Scientist: The target is a STAS/SEC14 domain-containing protein from an Ignavibacteriales bacterium, and the binder is an 87-residue minibinder.

Target sequence: MTKEIKVSESGKYIIVRVNEDMTRALAESLGLEVMHLGNRKDINKYLYDLRNSRNKESINANYIFANQDLKRLEPNLSNTIAMLTSPNDKSHDFIETVLRNAGYNVRLFVVEEEAIAWLEEASNIL

Starting design: GIEEKFKEFLKDFSREQLEMFAAIFQTIAKDEGRTLPVDEDNMIESLAEAMVEFLENPELLESLLEYLKDEDDEVLQKLIEKFKELQ

Structure prediction before any mutation:
Amino acid sequence: MTKEIKVSESGKYIIVRVNEDMTRALAESLGLEVMHLGNRKDINKYLYDLRNSRNKESINANYIFANQDLKRLEPNLSNTIAMLTSPNDKSHDFIETVLRNAGYNVRLFVVEEEAIAWLEEASNIL
Amino acid sequence: GIEEKFKEFLKDFSREQLEMFAAIFQTIAKDEGRTLPVDEDNMIESLAEAMVEFLENPELLESLLEYLKDEDDEVLQKLIEKFKELQ
């Protein structure tokens, strides 16, 4: 499967597993599908598993996604998003920067357990 | 000096384009273990200072030019050319 979207076993976060390279179009379609599921289940925490997904889009394409495409979706700024990447994969670093600058609560991780702990920590604080 | 030349260069760009430059510099700086503060009320001054820092630090400049090497966007090409002009 090129992608999988499901609620975690604990029910506390949504898992988005991507097994193809990230494009601007894929990011938008995933964003729509993921927002729909999150709204239905009242879940605002997300684990994007990008360990098998490289971001090969241009700087402009990533910038436009973060500041135009995503804004049109009107996502909740209180969403907490962990991006799980391979240890030597820097291809997602720019999109993390522009998303954080746009006000989204997003962080890159290379260790799955740390990403999950961060997502569940935000839940425990409330 | 060099900082003033960067300031003059930056005056030709929109706020959105300056914010894109800031994100590029911040990403490269973070990848090199640095924090690059940008004052939103003084974008041109902050970015000019950042550009001087990149010019004065070969590792940062090399990383930046490598990161941008395959970009064909006109705005990014102007950024690359400015660094090469003052290098």
């Amino acid at each position: 499967m090129t992608k999988e979207i499901k609620v975690s076993e604990s029910g506390k976060y949504i898992i988005v597993r991507v097994n193809e390279d990230m494009t601007r179009a894929l990011a938008e379609s995933l964003g729509l599908e993921v927002m729909h599921l999150g709204n239905r289940k009242d879940i605002n925490k997300y684990l994007y598993d990008l360990r098998n997904s490289r971001n090969k889009e241009s700087i402009n394409a990533n910038y436009i996604f973060a500041n135009q495409d995503l804004k049109r979706l009107e996502p909740n700024l209180s969403n907490t998003i962990a991006m799980l990447t391979s240890p030597n994969d820097k291809s997602h670093d720019f999109i993390e920067t522009v998303l954080r600058n746009a006000g989204y609560n997003v962080r890159l991780f290379v260790v799955e357990e740390e990403a999950i702990a961060w997502l569940e920590e935000a839940s425990n604080i409330l | 000096g060099i900082e003033e030349k960067f300031k003059e260069f930056l005056k030709d760009f929109s706020r959105e384009q300056l914010e894109m430059f800031a994100a590029i510099f911040q990403t490269i700086a973070k990848d090199e273990g640095r924090t690059l503060p940008v004052d939103e009320d003084n974008m041109i001054e902050s970015l000019a200072e950042a550009m001087v820092e990149f010019l004065e630090n070969p590792e940062l400049l090399e990383s930046l030019l490598e990161y941008l090497k395959d970009e064909d966007d006109e705005v990014l090409q102007k950024l690359i050319e400015k660094f090469k002009e003052l290098q």

How does the binder sit?

Colleague: Its second helix lies across a mostly helical patch. Binder Met20, Ala23 and Ile24 cover target Ile59, Tyr63 and Phe94, and binder Tyr67, Glu71 and Leu76 also gather around Ile59. Further along that helix, Gln26, Thr27 and Lys30 make polar contacts with target Asn101, Thr97 and Glu96. Every structure and every effect on binding here is a computational call, drawn from how a prediction rates the interface, with nothing measured.

Scientist: The first step is E16V, M20F and Q26R. Glu16 touches target Tyr63 and makes a backbone hydrogen bond with it, Met20 rests on Ile59 and Tyr63, and Gln26 hydrogen-bonds to Asn101. What happens?

Colleague: The design underperforms badly in silico. Phe20 reaches more of the target, adding Asn60 and Phe94, but Val16 and Arg26 only graze their partners. The extra packing probably cannot replace two hydrogen bonds.

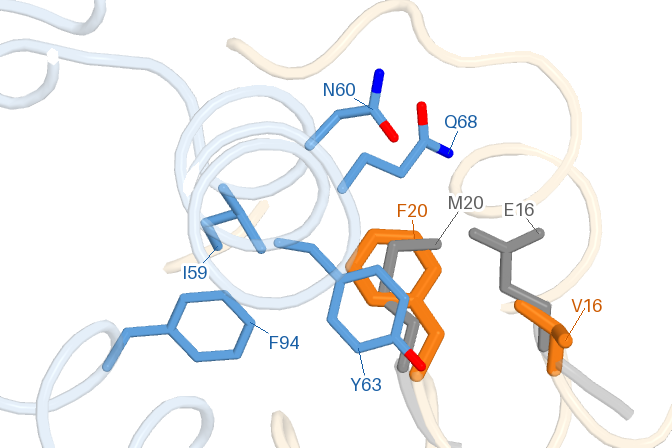
M20F and E16V near target Ile59, Asn60, Tyr63 and Phe94, with old side chains in gray, new ones in orange and target residues in blue. Only one of the repeated predictions is pictured each time, with dashes for its possible hydrogen bonds; the discussion ignores those that don't recur across predictions.

Scientist: What about E19F with T27F? Glu19 brushes target Tyr63, while Thr27 sits against Asp93 and Phe94 and hydrogen-bonds to Thr97.

Colleague: It ranks far lower, and the prediction cannot place the binder reliably. A ring may be too large for Thr27's position, but there are no trustworthy contacts to check.

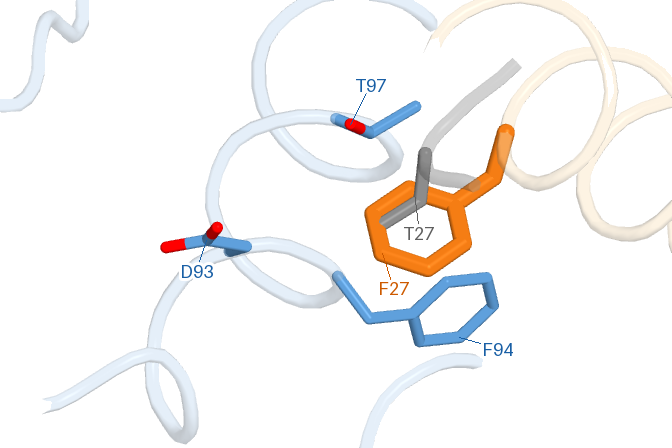
T27F beside target Asp93, Phe94 and Thr97.

Scientist: Next come E19Q, Q26W and L76H, changing the residues that meet target Tyr63, Asn101 and Ile59, respectively.

Colleague: The calculation strongly disfavors them, and again the binding pose is uncertain. Tryptophan's bulk or a polar histidine against Ile59 could be responsible.

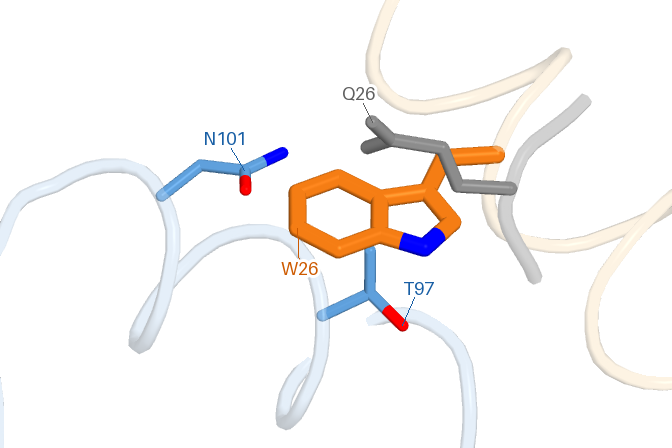
Q26W near target Thr97 and Asn101.

Scientist: And E19G, T27A and D31S? Glu19 skims target Tyr63, Thr27 bonds to Thr97, and Asp31 lies near the like charge of Asp93.

Colleague: Predicted affinity decreases sharply. Gly19 still skims Tyr63, and Ser31 makes no lasting contact. Ala27 touches Thr97 but cannot hydrogen-bond through its side chain, which likely costs more than relieving the repulsion gains.

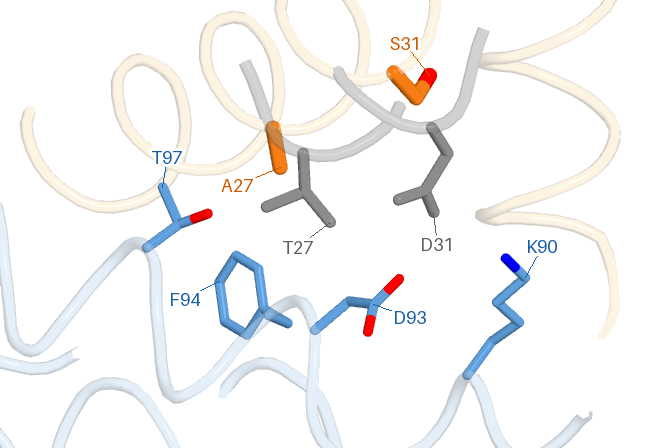
T27A and D31S with target Lys90, Asp93, Phe94 and Thr97.

Scientist: Suppose we take E19R, A23I and D31N. Glu19 is at the edge of target Tyr63, Ala23 rests on Phe94, and Asp31 faces Asp93.

Colleague: That ranks lower. Arg19 remains peripheral, Ile23 contacts target Tyr63, Phe94, Thr97 and Val98, and Asn31 hydrogen-bonds to Asp93. These look like gains, so the contacts don't explain the result, though isoleucine might crowd the helix.

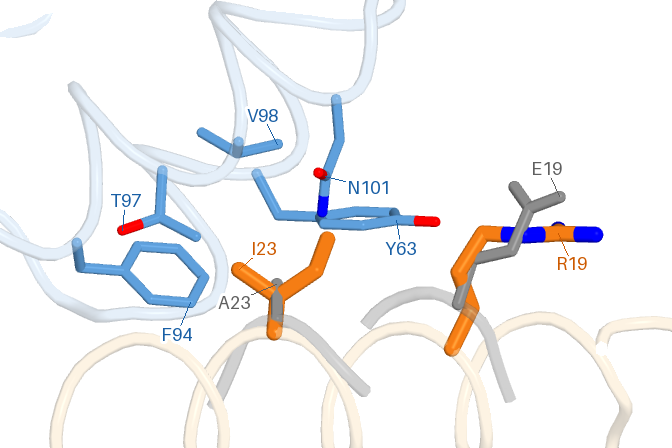
A23I and E19R near target Tyr63, Phe94, Thr97 and Val98.

Scientist: How do T27I and D31Y fare? Both old residues lie by target Asp93, with Thr27 also meeting Phe94 and Thr97.

Colleague: They underperform in silico by a wide margin. Tyr31 lies against target Lys90 and hydrogen-bonds to Asp93. However, Ile27 has no hydroxyl for Thr97, and binder Lys30 loses its salt bridge to Glu96, two losses that plausibly dominate.

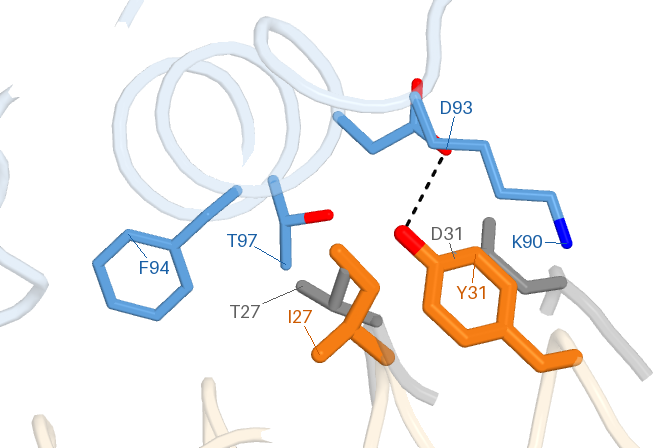
T27I and D31Y beside target Lys90, Asp93, Phe94 and Thr97.

Scientist: Now E16D, I24V and T27I. Glu16 meets target Tyr63, Ile24 spans Ile59 and Phe94, and Thr27 bonds to Thr97.

Colleague: Predicted affinity falls steeply. Asp16 and Val24 keep their predecessors' contacts, but the Thr97 hydrogen bond and the Glu96 salt bridge vanish again. That casts suspicion on T27I, the mutation shared with the previous step.

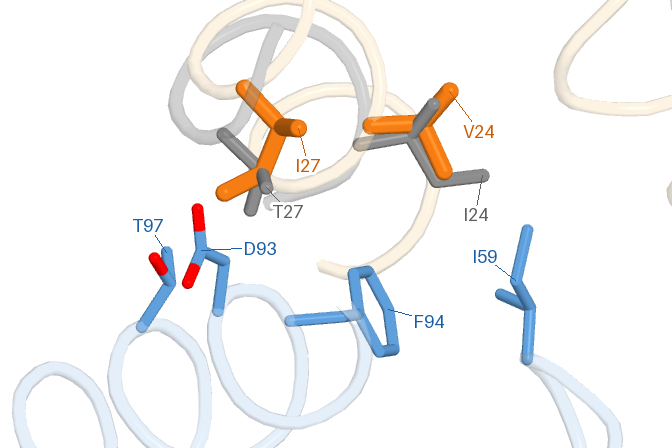
T27I and I24V with target Ile59, Asp93, Phe94 and Thr97.

Scientist: What of E19G and E40K? Glu19 hardly reaches target Tyr63, and Glu40, in a loop, has no stable partner on the target.

Colleague: This pair outperforms the starting design in silico and becomes the current lead. Lys40 hydrogen-bonds to the backbone of target Asn101, and binder Glu16 gains a bond to Gln68, although binder Glu71 loses one to Ile59's backbone. Lysine's long, hydrogen-donating side chain may extend the interface, but neither mutation is tested alone.

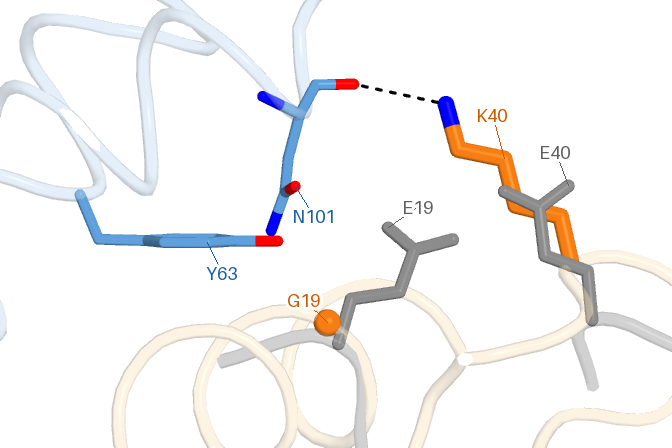
E19G and E40K near target Tyr63 and Asn101.

Scientist: On that lead, consider E16D, Q26K and E71Q. Glu16 bonds to target Tyr63 and Gln68, Gln26 bonds to Asn101, and Glu71 leans on Ile59.

Colleague: The calculation disfavors this set. Lys26 still bonds to target Asn101, and Gln71 bonds to Ile59's backbone, but Asp16 retains only the backbone bond with Tyr63. Binder Lys40 also lets go of Asn101, perhaps because two lysines compete there.

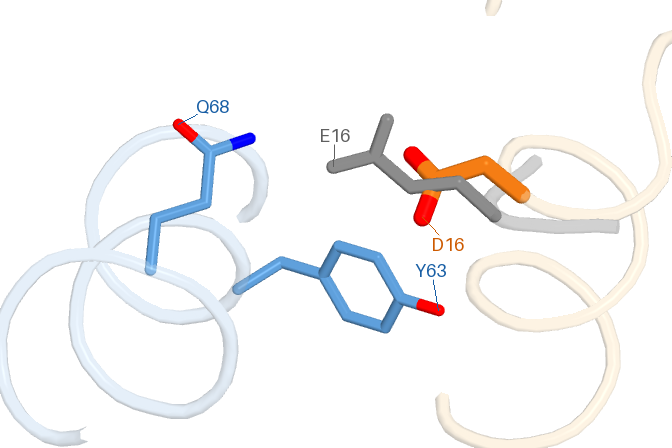
E16D beside target Tyr63 and Gln68.

Scientist: Then Y67V with L68M? Binder Tyr67 presses on target Ile59, which binder Leu68 only brushes.

Colleague: The result ranks below the current lead. Both replacements make only glancing contact with Ile59, and binder Lys40's hydrogen bond disappears. Valine is probably too short to cover that hydrophobic side chain.

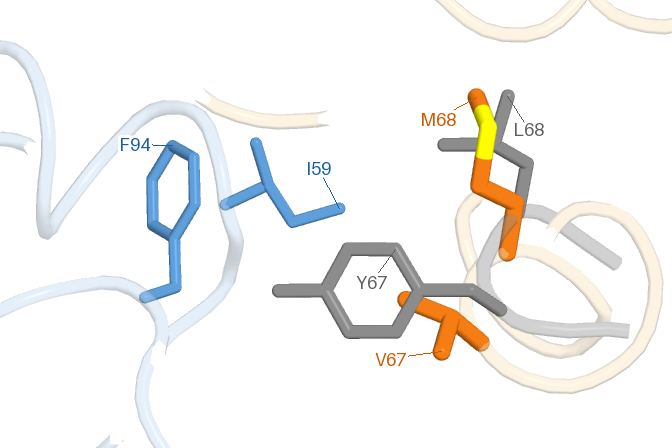
Y67V and L68M near target Ile59 and Phe94.

Scientist: Take T27A, L64A and V75T. Thr27 meets target Asp93, Phe94 and Thr97, while Leu64 and Val75 have no regular target contact.

Colleague: There is a large decrease in predicted affinity. Ala27 scarcely reaches Phe94 or Thr97, and binder Lys40 loses its bond. The other two stay off the interface, though they could weaken the binder's own packing.

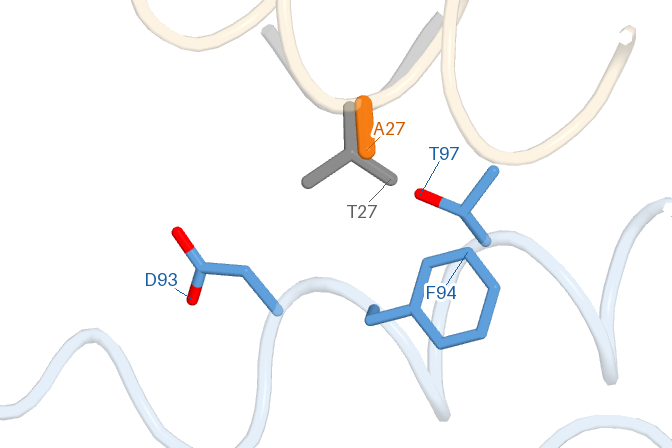
T27A with target Asp93, Phe94 and Thr97.

Scientist: How about E16L, K30V and Y67K? Glu16 engages target Tyr63 and Gln68, Lys30 pairs with Glu96, and Tyr67 covers Ile59.

Colleague: They are heavily disfavored by the calculation. Leu16 keeps Tyr63 but drops Gln68, and Val30 cannot form the salt bridge. Lys67 still touches Ile59, bringing a charge near a hydrophobic spot. Any of these could contribute.

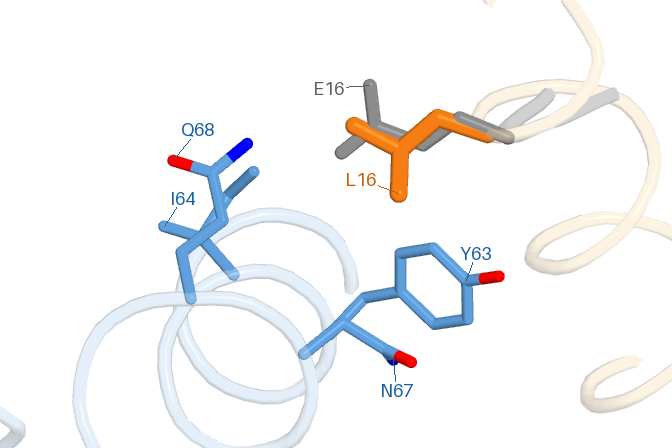
E16L near target Tyr63, Ile64, Asn67 and Gln68.

Scientist: Next are M20N and I24T. Both old residues rest on target Ile59, with Met20 also on Tyr63 and Ile24 on Phe94.

Colleague: The design ranks much lower. Asn20 hydrogen-bonds to target Asn60 and keeps Tyr63 but leaves Ile59, while Thr24 only grazes Ile59 and Phe94. Small polar groups seem a poor cover for this greasy surface.

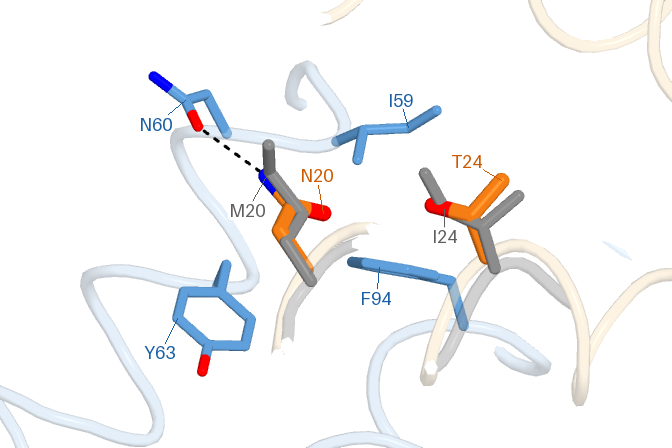
M20N and I24T against target Ile59, Asn60, Tyr63 and Phe94.

Scientist: And T27S, K30I and D31L? The old residues bond to target Thr97, pair with Glu96 and face Asp93, respectively.

Colleague: In silico, these fall far short of the current lead. Ser27 and Ile30 just skim the target, Leu31 has no consistent contact, and the salt bridge and Lys40's bond are gone. Serine has a hydroxyl yet misses the Thr97 bond, suggesting that threonine's methyl helps position it.

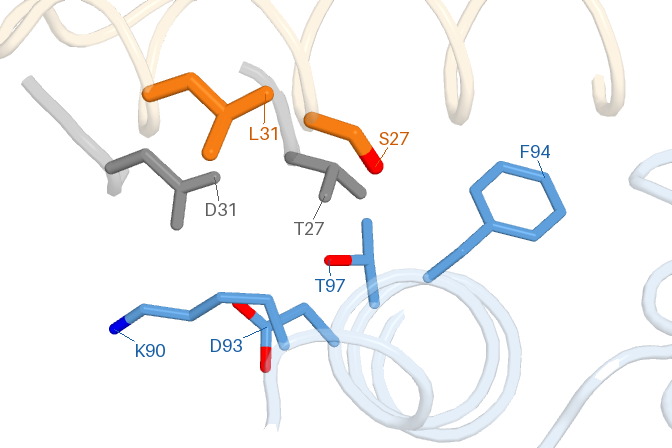
T27S and D31L near target Lys90, Asp93, Phe94 and Thr97.

Scientist: What happens with E16D, A23G and D31E? Glu16 holds target Tyr63 and Gln68, Ala23 rests on Phe94, and Asp31 sits near Asp93.

Colleague: Predicted affinity increases, so all three carry forward into the current lead. Asp16 keeps just the backbone bond with Tyr63, and Gly23 lightly touches target Phe94, Thr97, Val98 and Asn101. Glu31 rests against Asp93 despite their like charges, and binder Met20 adds Asn60. Glycine may let the helix settle closer, but no mutation is isolated, and E16D also appears in two lower-ranked designs.

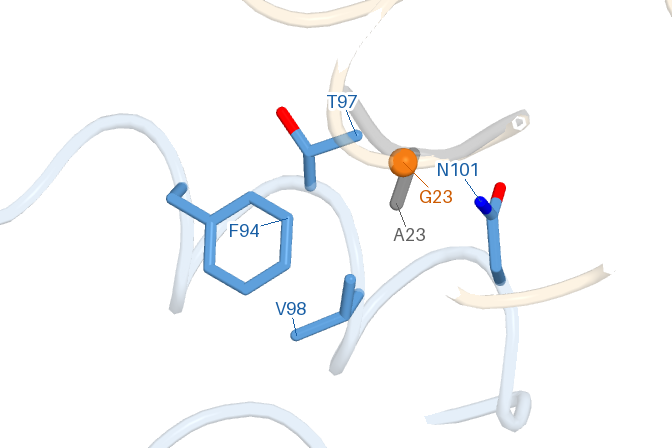
A23G facing target Phe94, Thr97, Val98 and Asn101.

Scientist: From there, try T27Y and E71W. Thr27 bonds to target Thr97, and Glu71 touches Ile59 and again bonds to its backbone.

Colleague: The calculation disfavors them by a lot. Tyr27 contacts target Asp93, Phe94 and Thr97, and Trp71 spreads over Glu57, Ser58 and Ile59, but neither keeps the hydrogen bond. Binder Asp16 swaps Tyr63 for Gln68, and Glu31 pairs with target Lys90, hinting that the rings shift the binder.

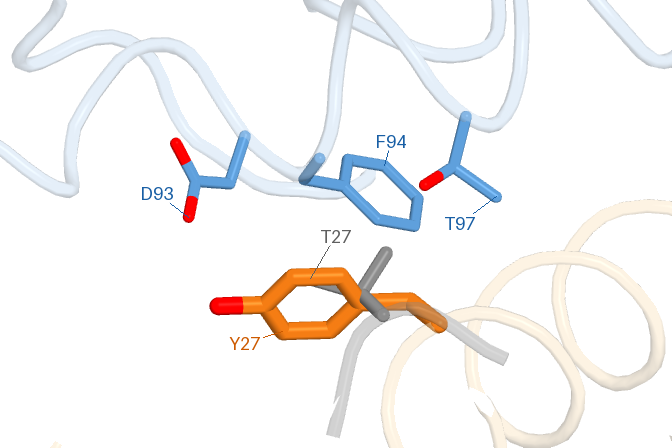
T27Y beside target Asp93, Phe94 and Thr97.

Scientist: What about D16R and Q26N? Asp16 has its backbone bond with target Tyr63, and Gln26 bonds to Asn101.

Colleague: That pair ranks far lower. Arg16 lies against Tyr63 without the bond, and Asn26 hardly reaches Thr97 or Asn101. Asparagine keeps the amide but is one carbon shorter, so reach probably matters.

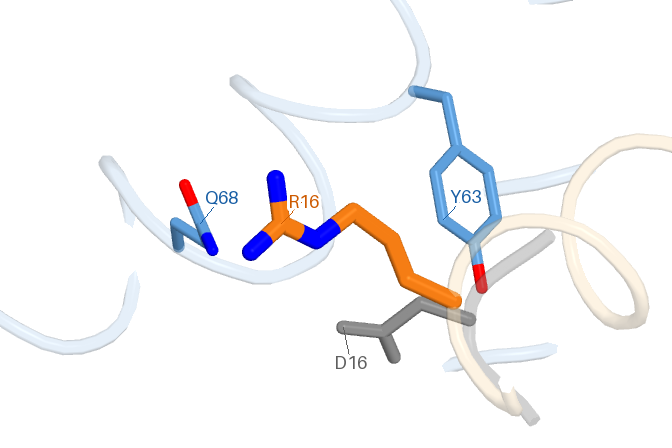
D16R near target Tyr63 and Gln68.

Scientist: And R34I, T35I and Y67M? Loop residues Arg34 and Thr35 make no sustained target contact, while Tyr67 covers Ile59.

Colleague: Predicted affinity is essentially unchanged, and the current lead stays. Neither isoleucine engages the target, while Met67 contacts Ile59 and Phe94. A long hydrophobic side chain apparently can stand in for the ring.

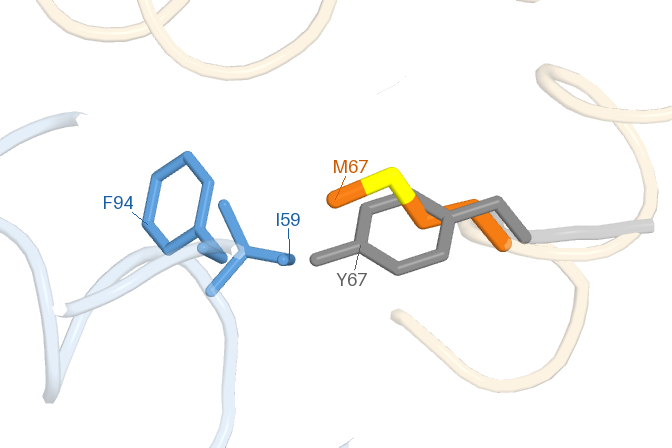
Y67M with target Ile59 and Phe94.

Scientist: Which design comes out best overall?

Colleague: The one carrying E16D, E19G, A23G, D31E and E40K. It ranks higher than the start, and its interface is predicted with confidence.

Final design: GIEEKFKEFLKDFSRDQLGMFAGIFQTIAKEEGRTLPVDKDNMIESLAEAMVEFLENPELLESLLEYLKDEDDEVLQKLIEKFKELQ

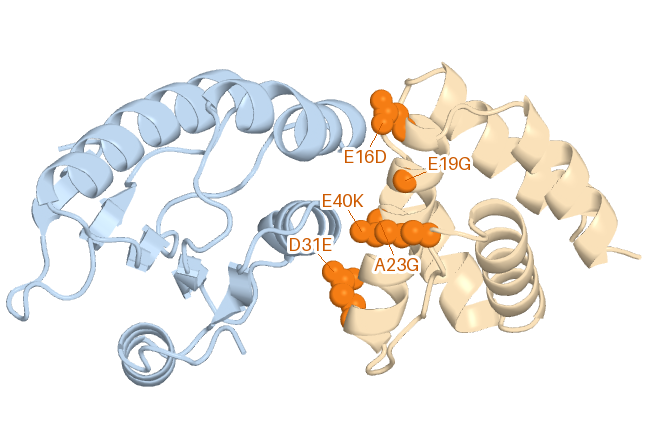
The whole final complex, with the target in pale blue, the binder in pale orange and side chains that differ from the start as orange spheres.

Scientist: So what does this target want from a binder?

Colleague: The predictions favor hydrophobic cover over target Ile59, Tyr63 and Phe94, supplied by binder Met20, Ile24, Leu76 and tyrosine or methionine at 67. Around that, they favor well-placed polar contacts: binder Thr27 to target Thr97, Gln26 and Lys40 to Asn101, Lys30 to Glu96, and an acidic residue at 16 making a backbone bond with Tyr63. Glycine at binder positions 19 and 23 and glutamate at 31 suit the best design, though only tested in combinations.

They argue most consistently against replacing Thr27, since every design that does so ranks far lower. They also disfavor small polar residues on the hydrophobic patch, losing Lys30's charge, and trading hydrogen bonds for bulk.